Engineer: The target is large ribosomal subunit protein bL9 from unclassified Planctomycetota.

Target sequence: MQVILMKDVEKLGSVGDVVDVTNGYARNYLLPRGLVALVSPAKVQEAQIRKKKEEGRRETEKKDLQSMAQGLAGQEFTLKAKATDEGKLFGSISPGVVTQELLRKGYTVEESAVALEENIKECGTYTVQLKFPHGVTAQIKLSVTKEE

Starting minibinder: QSEYEYEARQLMKKYVKQRKNEPDREFSEHQFRRALRLLLRKAEEEDPDIEEAADRLQEELMREFRRRLNQ

Analyst: Every structure and binding outcome here comes from prediction, not from measurement.

Engineer: What does P48I do? That proline, in the binder's third helix, only grazes the target's K7.

Analyst: It is computed to be unfavorable, and the candidate has no reliable placement on the target. So faint a contact hardly explains that; proline may matter to the binder's own shape.

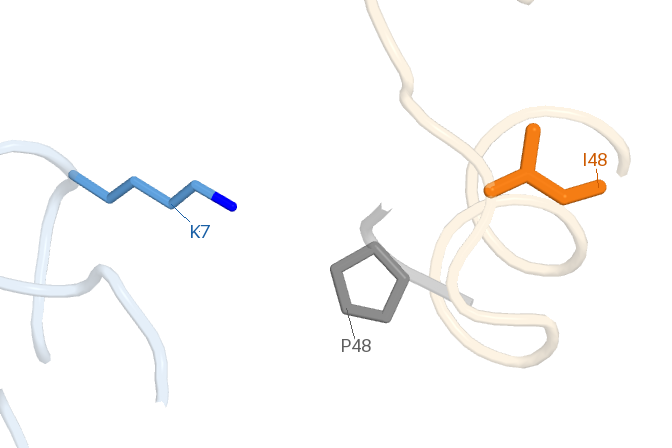
P48I overlaid on the earlier pose near K7, with the old side chain gray, the new one orange and target residues blue. The close-ups each come from a single predicted structure, whose polar contacts are dashed; a bond that most other predictions lack is treated as absent in the text.

Engineer: And Y15E, in the first helix, where tyrosine hydrogen-bonds to the target's T108?

Analyst: Also computed to be unfavorable, with the docking left uncertain. Glutamate is probably too short to preserve that bond.

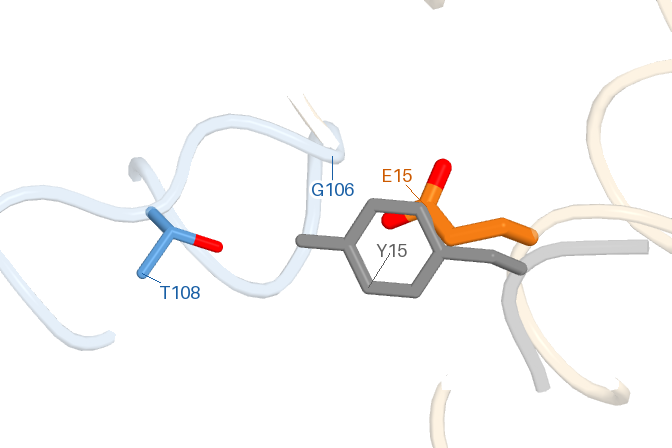
Y15E overlaid on the earlier pose beside target G106 and T108.

Engineer: R34, in the second helix, lies against the target's L65 and M68 and hydrogen-bonds to the T108 backbone. What about R34K?

Analyst: The swap is computed to be unfavorable, and no dependable complex emerges. Lysine keeps the charge but lacks arginine's broad, flat end, so it may fill the site less well.

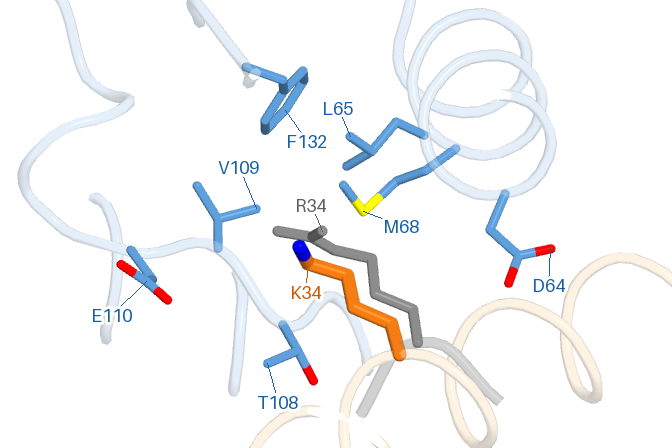
R34K with target residues including L65, M68 and T108.

Engineer: On the same helix, H30 hydrogen-bonds to the target's D64 and rests against it and S67. How does H30K compare?

Analyst: It is computed to be about neutral, so the baseline stays. Lysine loses S67 but forms a salt bridge with D64, which plausibly replaces the hydrogen bond.

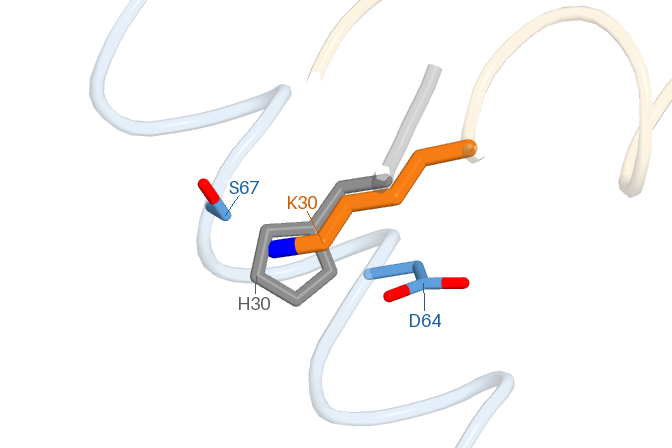
H30K beside target D64 and S67.

Engineer: What happens with A35H, where the second-helix alanine sits against the target's T108?

Analyst: That is computed to be unfavorable, with no clear binding mode. A bulky, polar ring may not suit such close quarters.

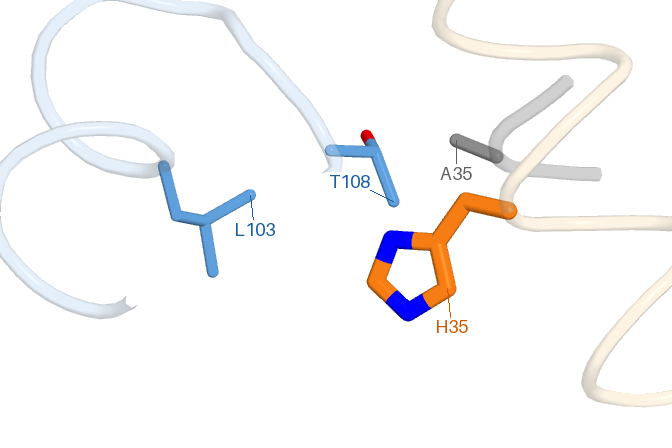
A35H near target L103 and T108.

Engineer: Does H30Y work in place of the histidine touching the target's D64 and S67?

Analyst: Tyrosine is computed to be unfavorable, leaving the binder's position unresolved. Its larger ring may be unable to meet D64 as histidine does.

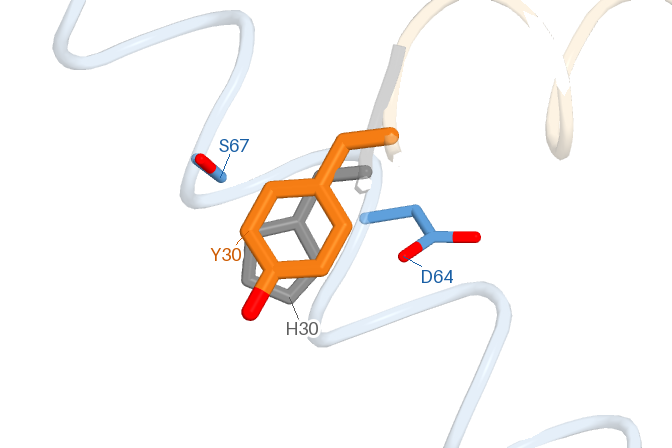
H30Y with target D64 and S67.

Engineer: Its neighbor Q31 leans on the target's M68. What does Q31M give?

Analyst: This mutation is computed to be strongly favorable and becomes the baseline. Methionine keeps M68 and adds the target's G106 and Y107, while binder Y15 gains a hydrogen bond to the G106 backbone. A flexible, nonpolar side chain likely suits this greasy patch better than an amide.

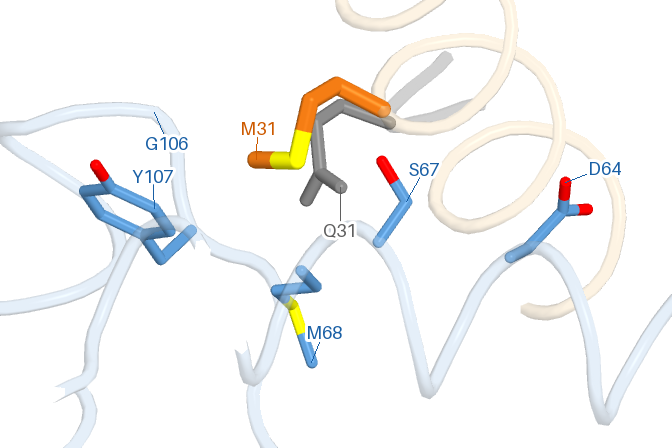
Q31M among target residues including M68, G106 and Y107.

Engineer: With M31 in place, H30 still bonds to the target's D64 and touches S67. What about H30Q?

Analyst: It is computed to be strongly unfavorable. Glutamine bonds to the D64 backbone instead and loses S67, while binder F27 slips off S67 and G71. Engaging the acidic side chain itself seems to matter.

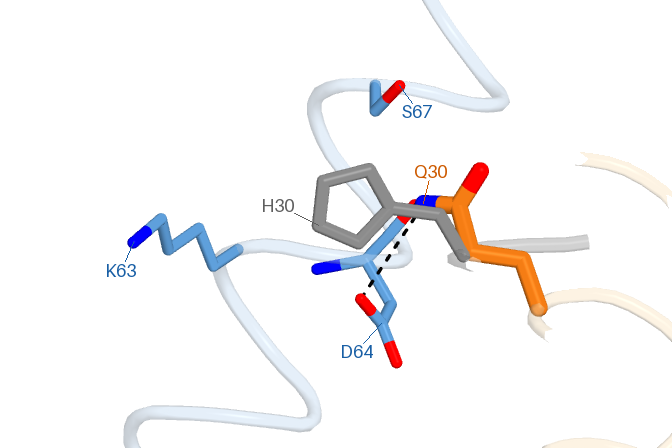
H30Q near target K63, D64 and S67.

Engineer: And H30N, a shorter amide facing that same pair?

Analyst: Asparagine, too, is computed to be very unfavorable. It touches the target's D64 without a hydrogen bond and misses S67, probably for lack of reach.

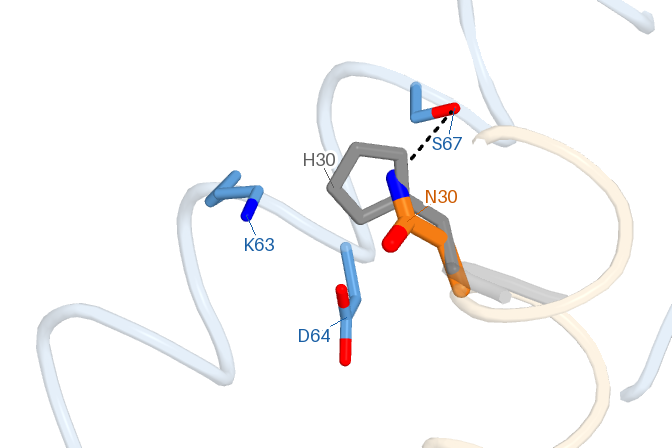
H30N near target K63, D64 and S67.

Engineer: Farther along the second helix, L38 covers the target's T108 and E110. How does L38D fare?

Analyst: The change is computed to be highly unfavorable, with no trustworthy docking. Aspartate removes nonpolar surface and is likely repelled by E110.

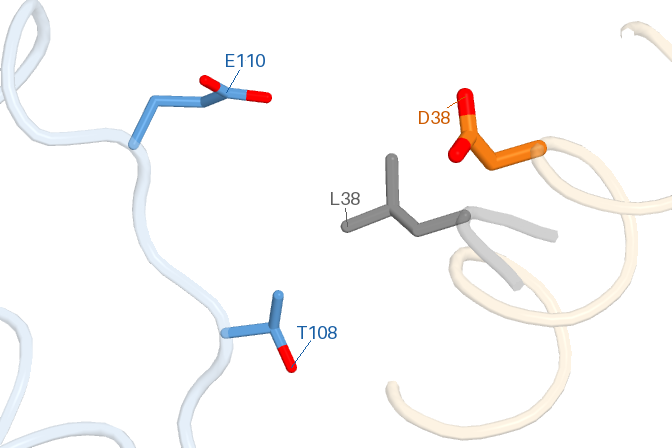
L38D beside target T108 and E110.

Engineer: What of E59A? That third-helix glutamate has no consistent partner on the target.

Analyst: It is computed to be favorable and joins the baseline. Alanine finds no partner either, and binder Y15 loses its bond to the target's G106, so contacts don't explain the gain. Alanine might stabilize the helix.

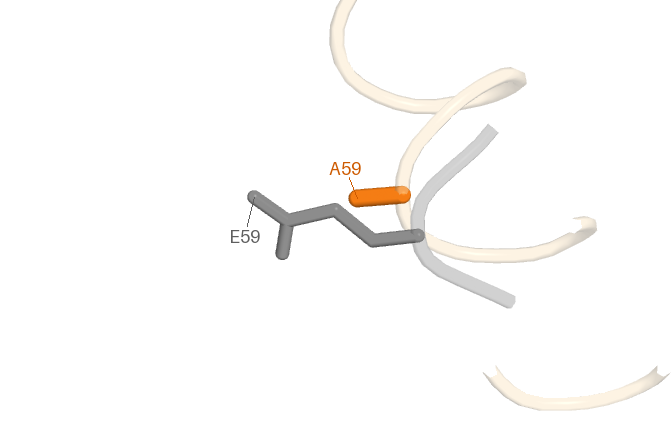
E59A, with no target residue close enough to draw.

Engineer: F27, in the second helix, lies over the target's S67 and G71. What does F27W do?

Analyst: Tryptophan is computed to be markedly unfavorable, and the complex becomes uncertain. The flat surface around a glycine may accommodate phenylalanine but not a wider ring system.

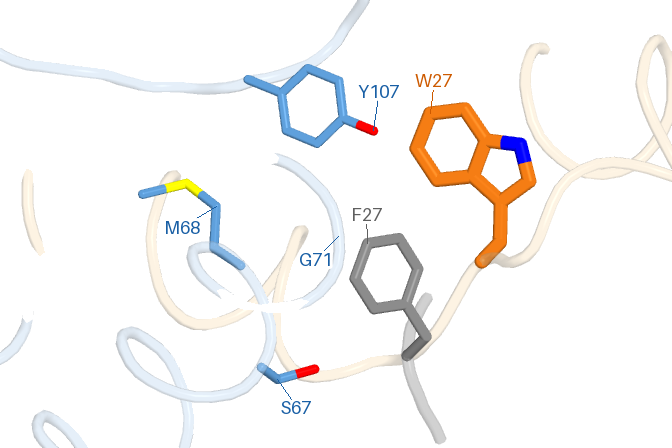
F27W overlaid on the earlier pose with target S67, M68, G71 and Y107.

Engineer: In the first helix, R19 makes no lasting contact with the target. How about R19F?

Analyst: That one is computed to be favorable, so it carries forward. Phenylalanine settles against the target's G106, and binder Y15 now touches G106 and regains its backbone bond there. Glycine's exposed backbone probably offers the ring a close fit.

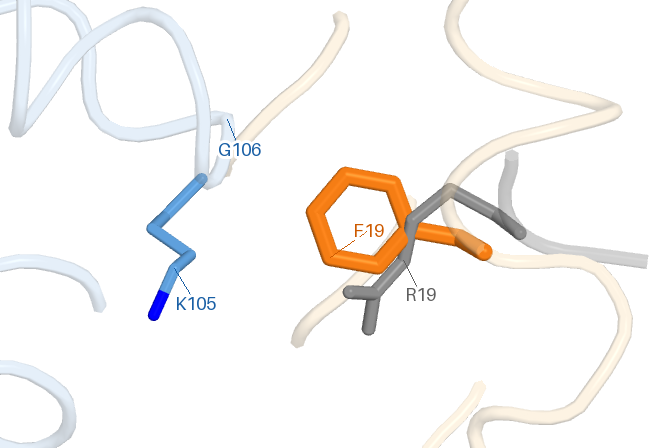
R19F beside target K105 and G106.

Engineer: R34 now has a salt bridge to the target's E110, alongside L65, M68 and the T108 backbone bond. What about R34F?

Analyst: The result is computed to be essentially neutral, and the baseline keeps arginine. Phenylalanine gives up the polar bonds but contacts the target's E61, D64, L65, M68 and T108. Wider coverage seems to compensate; taken with lysine, this suggests shape counts for more than charge alone.

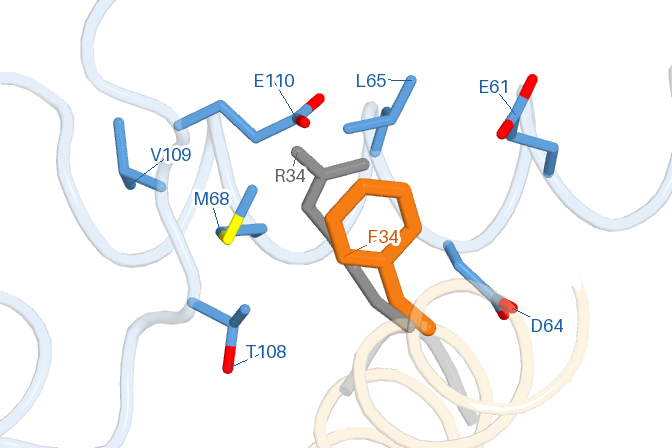
R34F among target residues including E61, D64, L65, M68 and T108.

Engineer: A35 now only brushes the target's T108. What comes of A35S?

Analyst: Serine is computed to be strongly unfavorable, with no reliable pose. That light contact explains little. Like histidine, serine adds polarity, and it also favors a helix less than alanine does.

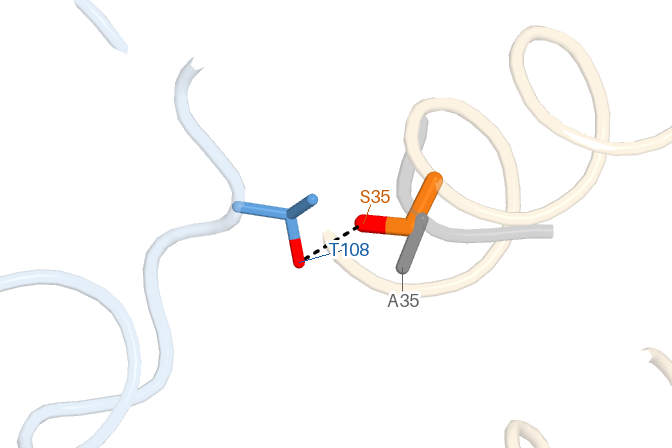
A35S beside target T108.

Engineer: And R41Y, replacing the second-helix arginine that forms a salt bridge with the target's E61?

Analyst: It is computed to be very unfavorable, and the binder has no convincing placement. Tyrosine cannot supply the positive charge, which is the likely cost.

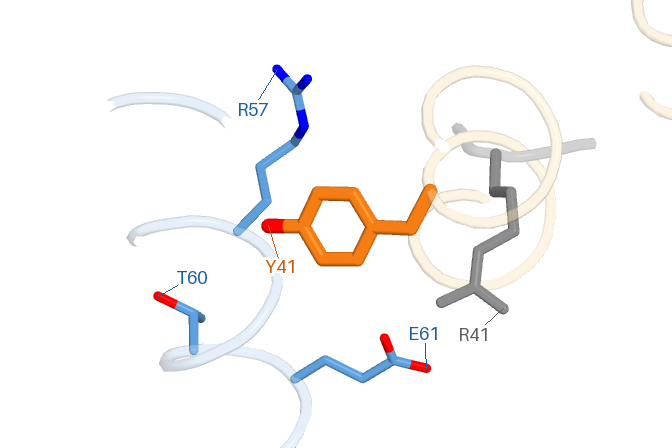
R41Y near target R57, T60 and E61.

Engineer: In the third helix, D55 forms salt bridges with the target's K53 and R57. How does D55A turn out?

Analyst: Removing the acid is computed to be highly unfavorable, leaving the docking in doubt. Those basic residues presumably need its countercharge.

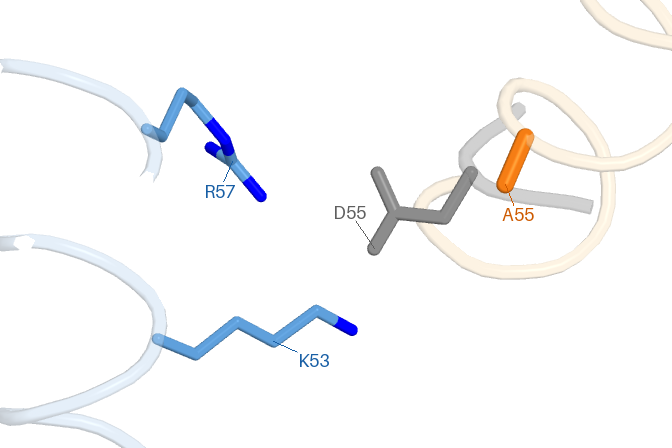
D55A with target K53 and R57.

Engineer: F27 currently touches the target's S67, G71 and Y107. What does F27N do?

Analyst: This candidate is computed to be strongly unfavorable. Asparagine hydrogen-bonds to S67 but loses the ring's packing, and the salt bridges from binder R34 and R41 disappear. Together with tryptophan, it suggests the site wants a ring of phenylalanine's size.

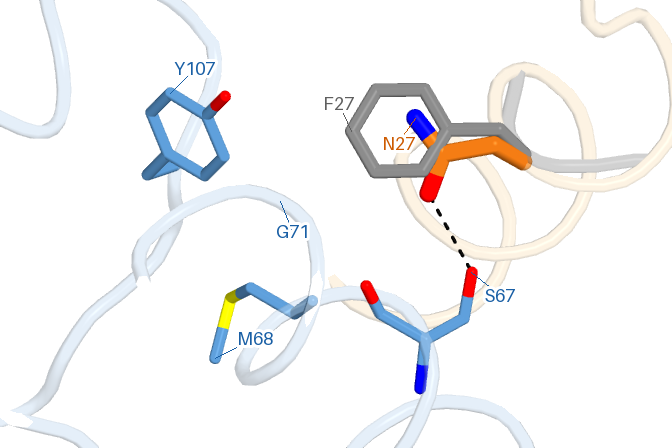
F27N with target S67, M68, G71 and Y107.

Engineer: Which design comes out best?

Analyst: The one carrying R19F/Q31M/E59A. It is computed to be far more favorable than the start, with a confidently predicted interface.

Final sequence: QSEYEYEARQLMKKYVKQFKNEPDREFSEHMFRRALRLLLRKAEEEDPDIEEAADRLQAELMREFRRRLNQ

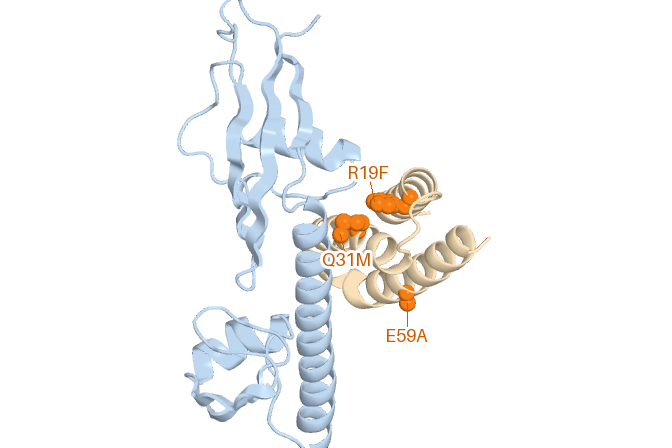
The final complex, with the target pale blue, the binder pale orange and side chains that differ from the start as orange spheres.

Engineer: So what does this target want from a binder?

Analyst: The predictions favor a nonpolar center with matched charges beside it, carried mainly by the binder's second helix. Binder F27 and M31 cover the target's S67, M68, G71 and Y107. From the first helix, Y15 and F19 meet the target's G106, with Y15 also bonding to T108. Position 34 needs a broad side chain, arginine or phenylalanine, against the target's L65 and M68, while L38 covers T108 and E110.

Among the polar contacts, binder position 30 favors histidine or lysine facing the target's D64, which binder R33 also engages. Binder R41 pairs with the target's E61, and binder E51 and D55 with its K53 and R57. Away from the main interface, the predictions prefer proline at 48 and alanine at 59.

They argue against resizing the ring at 27, amides or tyrosine at 30, lysine at 34, polar replacements for A35, acids at 15 or 38, and removing the charge at 41 or 55.